Designing a nanobody against a DUF4286 domain-containing protein

The target is a DUF4286 domain-containing protein from the Bacteroidota/Chlorobiota group: MIIYQVEVTVPQDLVEQWLDYMTSHHIDDVVNTGLFVSSELVRVVDPSWDEHVVFRVRYSCESHDKLSRYRSEFAPALMADHTRIFGDRVSAVRTVTEKVWSTHR

The starting binder is a nanobody, numbered sequentially along its chain: EVQLVESGGGLVQTGGSLRLSCTASGSVSLRGLSGWYRQVPGTQYELVAGIFFGGGTIYEDSVKGRFTISRDNAKNTLYLQMNSLKPEDTGMYYCAGPGGDGAGLSWGQGTQVTVSS

A model of the two together, with the target as the first chain:
Amino acid sequence: MIIYQVEVTVPQDLVEQWLDYMTSHHIDDVVNTGLFVSSELVRVVDPSWDEHVVFRVRYSCESHDKLSRYRSEFAPALMADHTRIFGDRVSAVRTVTEKVWSTHR
Amino acid sequence: EVQLVESGGGLVQTGGSLRLSCTASGSVSLRGLSGWYRQVPGTQYELVAGIFFGGGTIYEDSVKGRFTISRDNAKNTLYLQMNSLKPEDTGMYYCAGPGGDGAGLSWGQGTQVTVSS
Repeated sequence: MIIYQVEVTVPQDLVEQWLDYMTSHHIDDVVNTGLFVSSELVRVVDPSWDEHVVFRVRYSCESHDKLSRYRSEFAPALMADHTRIFGDRVSAVRTVTEKVWSTHR
Repeated sequence: EVQLVESGGGLVQTGGSLRLSCTASGSVSLRGLSGWYRQVPGTQYELVAGIFFGGGTIYEDSVKGRFTISRDNAKNTLYLQMNSLKPEDTGMYYCAGPGGDGAGLSWGQGTQVTVSS
């Protein structure tokens, strides 16, 4: 299982708008490409900052081939849509991780 | 009843044009990722052209420059303008868009496109 994480830094005055856009539209667009099996959106609560909030959007992907296809074929258009609305006020850092181990209890 | 209705398919000569239409009704919305898919033999659908919520578009490489996707949100209608058609474009074309319940994509019944040499 491959996790594609986008860590997003959002100014306080844009948080409500950004959350609405992500949860109502953008995340669904990403998942509906058919290249991810699940998604989650979390807020970083510790550490915290006065002027912005950090979110992490995690997309679960079954293979590196599917992730590579997403990043080459779909990601540019989806990132352009996000940038059209939020410009340079919202920034993102992308990380790819691979599950090494998990517990089933 | 079917909530996505495709039309505009048919038989056309190589080099010809077709315009496909897909109208959504009921709980189906075309405001998110919506597109035209072609069935690959077996069970796979391939995205031919798609349009995202923000208006960004994506095309399969083999159709770039020849096909144009557009969406009329007021009419809840998706279009595919297909120009310079080739025999390789022959296939069943399906419209798909977000379901009203957030359970992924809803699909139409398909419209046949046949390009003769």

Every structure and every effect on binding described here comes from computation, not from an experiment.

Is the binder with R31->K/G54->A predicted to be weaker or stronger? Neither; it is about the same, and the starting design stays. In CDR1, K31 only grazes target H25, where R31 has no steady partner. In CDR2, A54 keeps glycine's backbone hydrogen bond to target D81, loses the one to R84, and packs against target D81, R84 and I85. Nearby binder residues gain contacts, but F53 loses its backbone bond to target D29, so gains and losses may cancel.

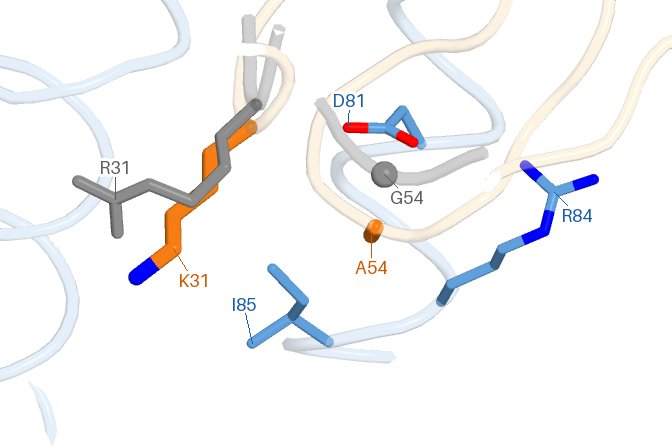
R31->K/G54->A near target D81, R84 and I85, with old side chains in gray, new ones in orange and target residues in blue. Each close-up shows one of several predicted models, with close polar atoms joined by dashes; only those that persist from model to model count as bonds in the text.

Does the F53->T/G55->S variant gain or lose predicted affinity compared with the starting design? It loses affinity. Binder F53 rests against target Y21 and H25, while G55 only brushes target D81. The variant cannot be placed reliably, but threonine is plausibly too small to replace a ring lying against two other rings.

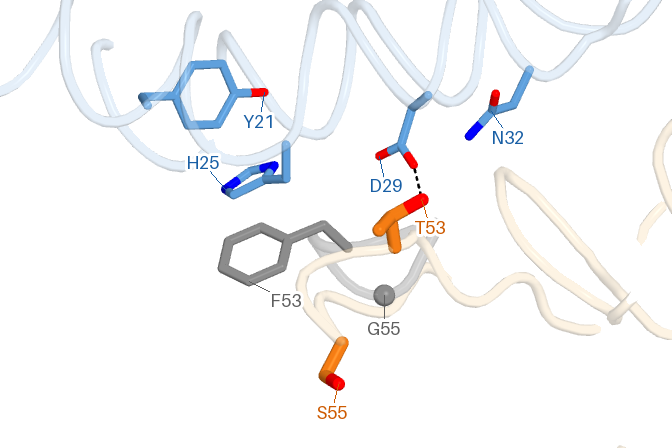
F53->T/G55->S with target Y21, H25, D29 and N32.

What does F53->N/G56->Y do to predicted affinity? It lowers it sharply, and the modelled pose becomes uncertain. Small, polar asparagine removes the same ring, while tyrosine adds bulk where the backbone of binder G56 bonds to target D81. Either could be responsible.

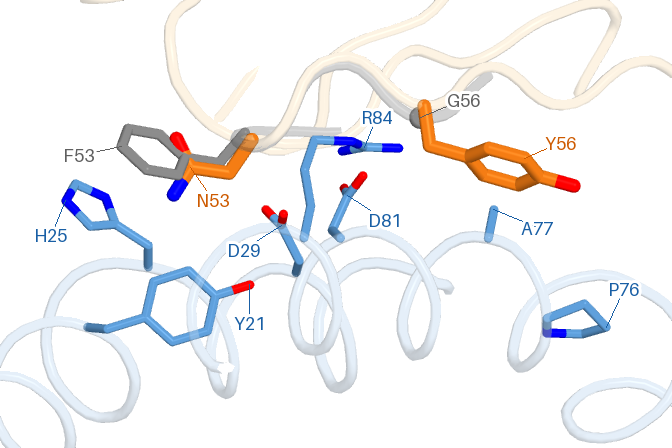
F53->N/G56->Y laid onto the earlier design's pose, near target Y21, H25, D29 and D81.

Is it true that F52->D/G54->V would leave predicted binding unaffected? No, it would drop steeply. Binder F52 sits among target D29, F74, A77 and L78. No trustworthy pose emerges for the variant, but aspartate would bring a negative charge to a mostly hydrophobic patch beside an acidic residue, and valine may crowd the space at binder position 54.

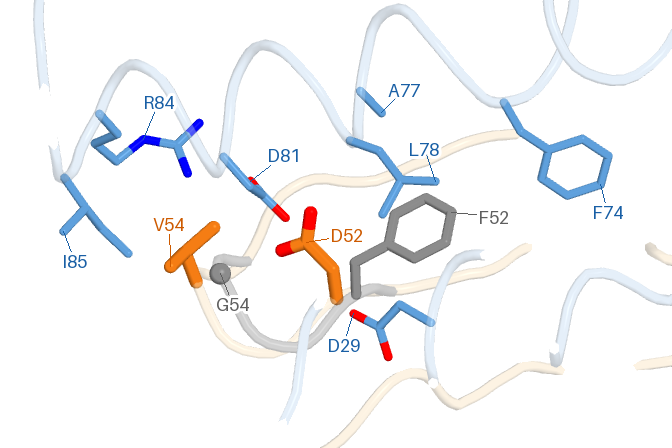
F52->D/G54->V laid onto the earlier design's pose, near target D29, F74, L78 and D81.

Does R31->K/L33->F leave predicted binding unchanged? No, it goes up greatly, making this the best design so far. Binder position 31 has no steady contact before or after. Like leucine, F33 makes a backbone hydrogen bond to target D29 and packs against D29 and N32, though the contact with target T33 is absent in this model. The larger ring may fill the site better, but the contacts alone do not explain the gain.

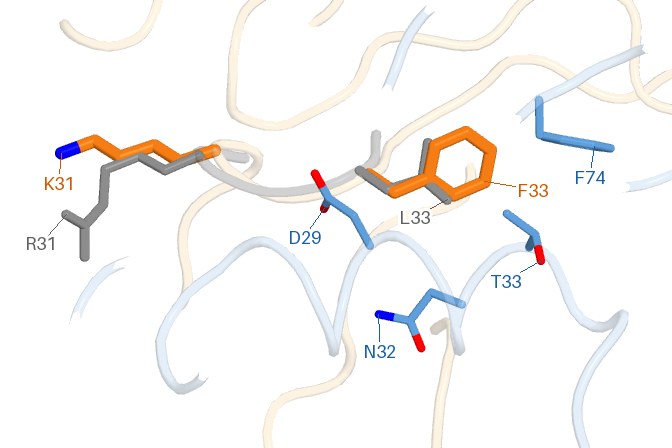
R31->K/L33->F with target D29, N32, T33 and F74.

Could you tell me whether G54->A improves the predicted affinity of this new design? Yes, it does, and the replacement is carried forward. A54 keeps the backbone bond to target R84 and adds packing against D81, suggesting that its methyl group fills a small gap. This design differs from the first variant only in having F33 instead of L33, so that ring accounts for its advantage over that variant.

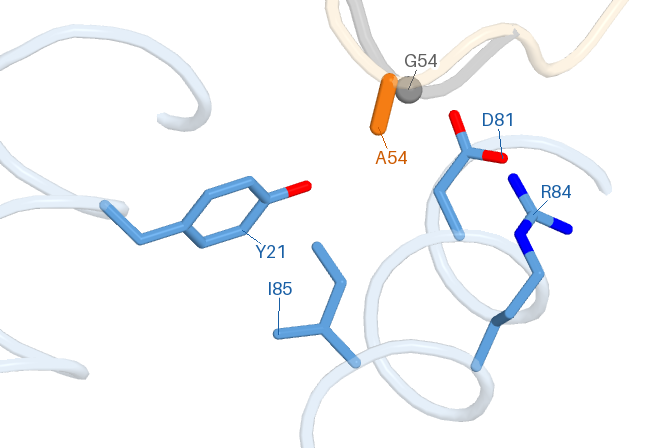
G54->A with target Y21, D81, R84 and I85.

Weaker or stronger in prediction: the binder with F52->E/A54->H? Much weaker, with no dependable pose. Glutamate, like aspartate, probably suits the hydrophobic patch around target F74 and L78 poorly. Histidine may also be too large for the spot where alanine meets target D81.

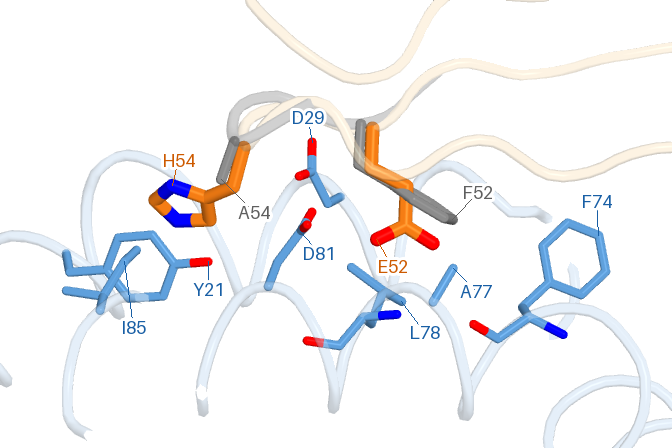
F52->E/A54->H laid onto the earlier design's pose, near target D29, F74, L78 and D81.

Compared with the best design so far, does the F33->M variant gain or lose computed affinity? It loses a great deal. M33 touches the same target residues as F33, namely D29, N32 and T33, but CDR2 shifts. Binder F52 leaves target F74, and the backbone bonds from binder F53 and A54 to target D29 and R84 disappear, while new contacts form at target D81 and I85. A rigid ring may hold the binder in position better than a flexible chain.

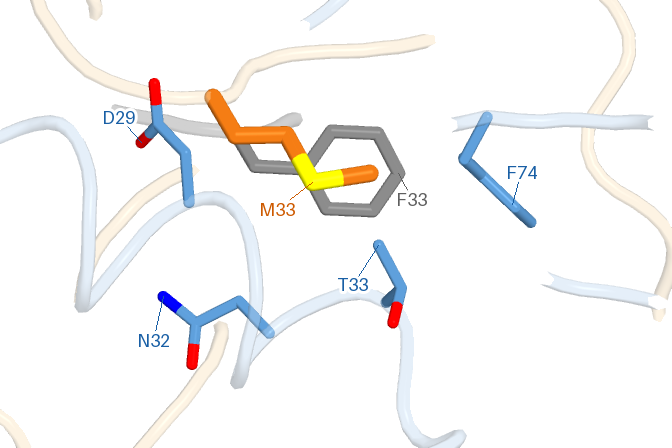
F33->M with target D29, N32, T33 and F74.

What does F53->L/G56->P do to the binder's modelled affinity? It lowers it greatly and leaves the pose in doubt. Leucine is hydrophobic but offers no flat ring to target H25. Proline restricts the loop and lacks an amide hydrogen, which could cost the backbone bond between binder G56 and target D81.

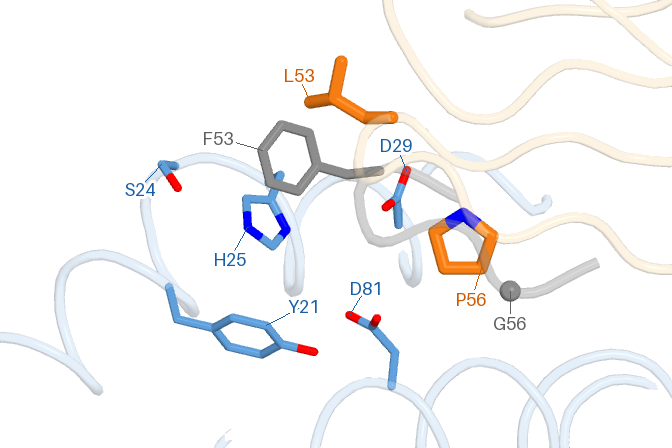
F53->L/G56->P with target Y21, H25, D29 and D81.

Is it true that F52->I would leave computed binding unaffected? No, it would fall a long way. I52 keeps target L78 and reaches D81, but gives up D29, F74 and A77. Binder A54 and G56 also lose their hold on target D81 and R84, although binder F33 and I58 gain some packing. Hydrophobicity alone seems insufficient here, and the shape of the ring probably matters.

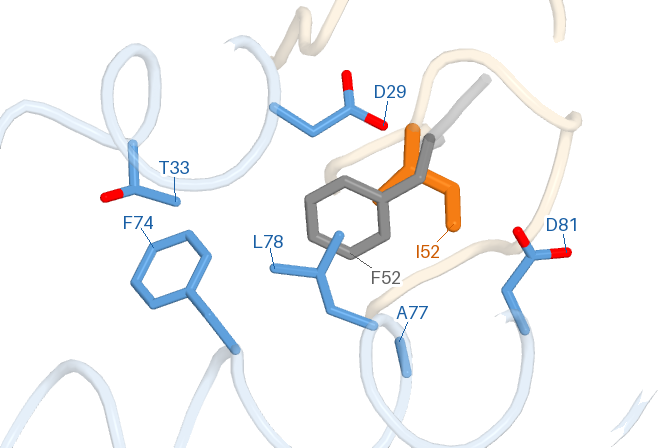
F52->I with target D29, F74, A77, L78 and D81.

Does F52->N/G55->S leave expected binding unchanged? No, it goes far down, and the binder's placement is unclear. Asparagine is uncharged but small and polar, probably a poor match for target F74 and L78. Binder G55 only skims target D81 and R84, and the serine's share of the loss is unknown.

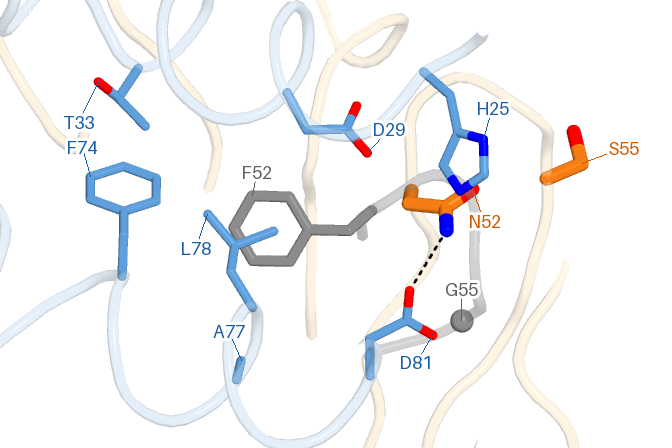
F52->N/G55->S with target D29, F74, L78 and D81.

Can you say whether F52->L/G55->R improves predicted affinity? No, affinity drops heavily. Arginine could in principle pair with target D81, but it would also lie near the positive R84, and there is no reliable pose to show either. Leucine may fail to cover the patch that binder F52 occupies, much as isoleucine does.

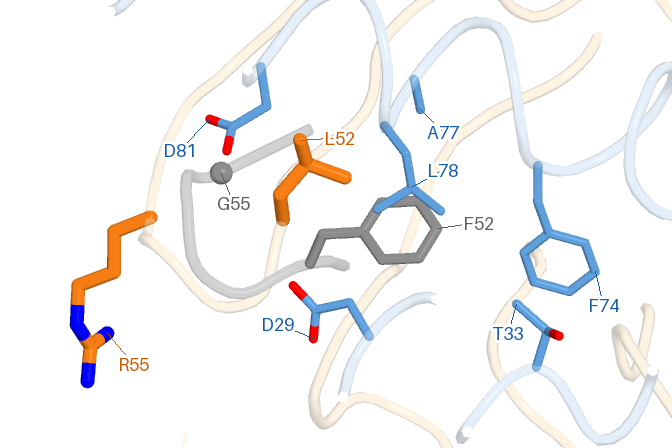
F52->L/G55->R with target F74, A77, L78 and D81.

Is the binder with F33->L/F53->Y expected to be weaker or stronger? Far weaker. L33 keeps target D29 and N32 but loses T33, while Y53 keeps target H25 and D29 and adds Y21 and I85. Binder F52 comes away from target F74, as it does with M33. That resemblance points to the missing ring at position 33, although the tyrosine may contribute.

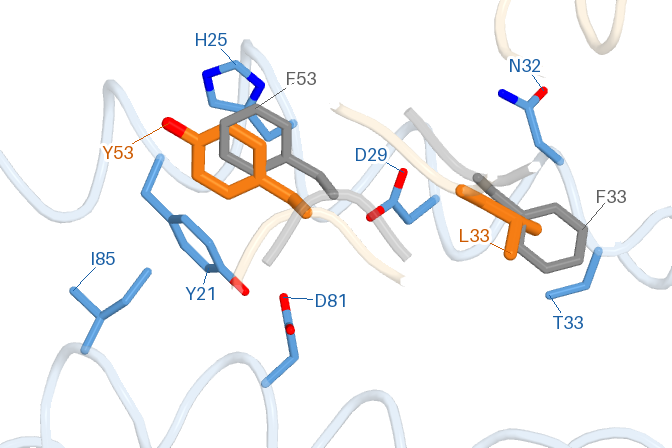
F33->L/F53->Y with target Y21, H25, D29, N32, T33 and I85.

Does the L30->F/I58->V variant gain or lose predicted affinity against the best design so far? It gains affinity, and both replacements are kept. Neither residue at binder position 30 touches the target steadily, and V58 lies against target F74 just as I58 does. The contacts leave the gain unexplained, and neither replacement can be credited alone.

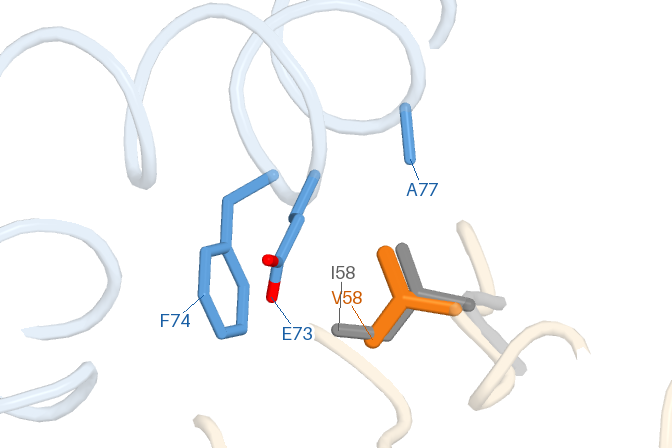
I58->V with target E73, F74 and A77.

What does F53->H/L105->Y do to computed affinity? It lowers it. H53 keeps the backbone bond to target D29, still packs against H25 and adds a hydrogen bond to it, but loses target Y21. In CDR3, Y105 meets target N32 as leucine does. The new polar bond may not make up for the lost aromatic packing.

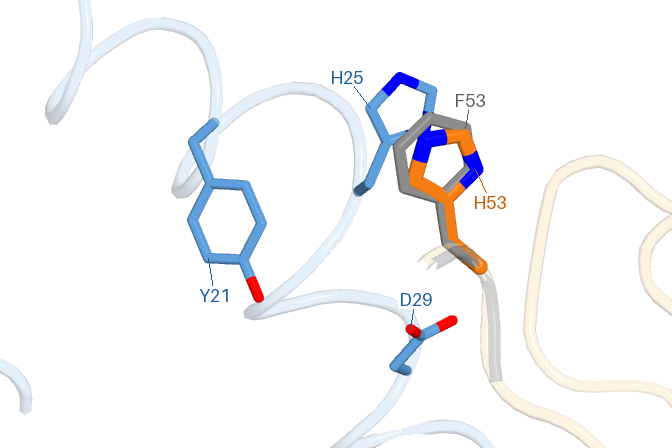
F53->H with target Y21, H25 and D29.

Is it true that F33->Q/L105->F would leave modelled binding unaffected? No, it would drop markedly, with no convincing pose. In the best design so far, binder F33 spans target D29, N32, T33 and F74, and flexible, polar glutamine probably cannot stand in for it. The effect of a larger residue at binder position 105, beside target N32, cannot be separated out.

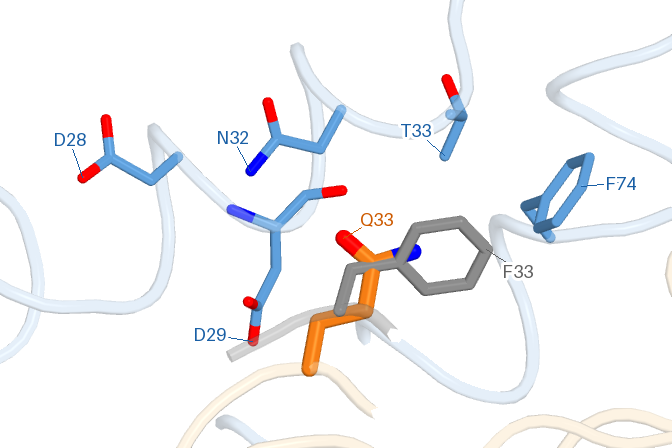
F33->Q with target D29, N32, T33 and F74.

Does F52->Y/F53->S leave predicted binding unchanged? No, it goes down sharply, and the pose is unresolved. Tyrosine keeps a ring at binder position 52, but its hydroxyl may be hard to bury near target T33, F74 and L78. Serine meanwhile removes the ring that meets target Y21 and H25.

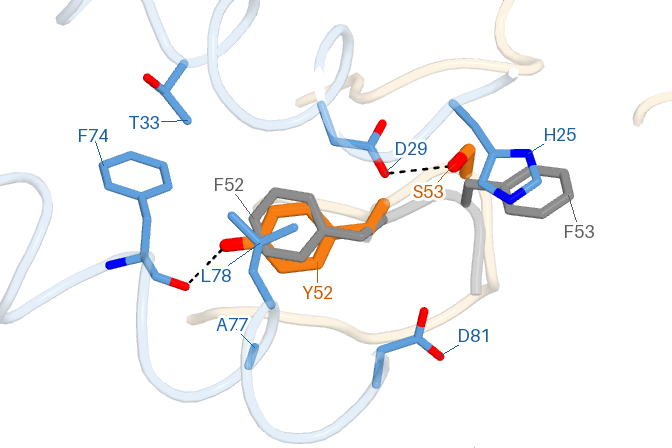
F52->Y/F53->S with target H25, D29, T33, F74 and L78.

Would you tell me whether F53->L/L105->I improves expected affinity? No, affinity drops greatly, and the variant has no reliable placement. Isoleucine is a conservative replacement beside target N32, so losing the binder's ring against target Y21 and H25 is the likelier cause.

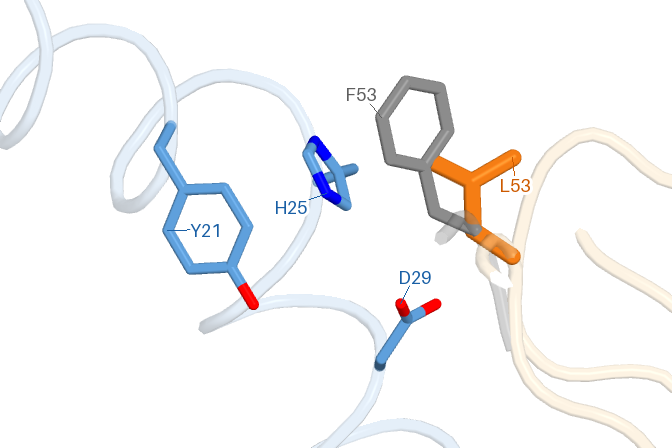
F53->L with target Y21, H25 and D29.

The best design overall carries L30->F/R31->K/L33->F/G54->A/I58->V. It has a confidently modelled interface and is predicted to bind far better than the start. Its sequence is: EVQLVESGGGLVQTGGSLRLSCTASGSVSFKGFSGWYRQVPGTQYELVAGIFFAGGTVYEDSVKGRFTISRDNAKNTLYLQMNSLKPEDTGMYYCAGPGGDGAGLSWGQGTQVTVSS

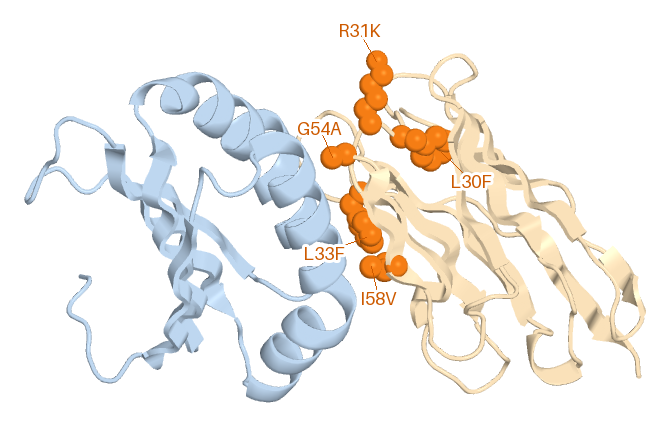
The final complex, with the target in pale blue, the binder in pale orange and the side chains that differ from the start as orange spheres.

Against this helical target surface, the predictions favor phenylalanine at binder positions 33, 52 and 53. F33 covers target D29, N32, T33 and F74, F52 covers target D29, T33, F74, A77 and L78, and F53 meets target Y21 and H25. The backbones of F33 and F53 also hydrogen-bond to target D29. Single replacements support the rings at 33 and 52. Position 53 is only ever changed alongside another, but every such variant fares worse.

Beside target D81 and R84, the predictions favor small binder residues that let the backbone form hydrogen bonds, with alanine at 54 and, less certainly, glycine at 56. Binder L47 and V58 add hydrophobic packing against target F74, and L105 against target N32, while binder F30 and K31 have no demonstrated role of their own. Above all, the predictions argue against trading the three phenylalanines for charged, polar or even aliphatic side chains. Bulky residues at binder positions 54 to 56 also call for caution, though they appear only in variants that lose one of those rings as well.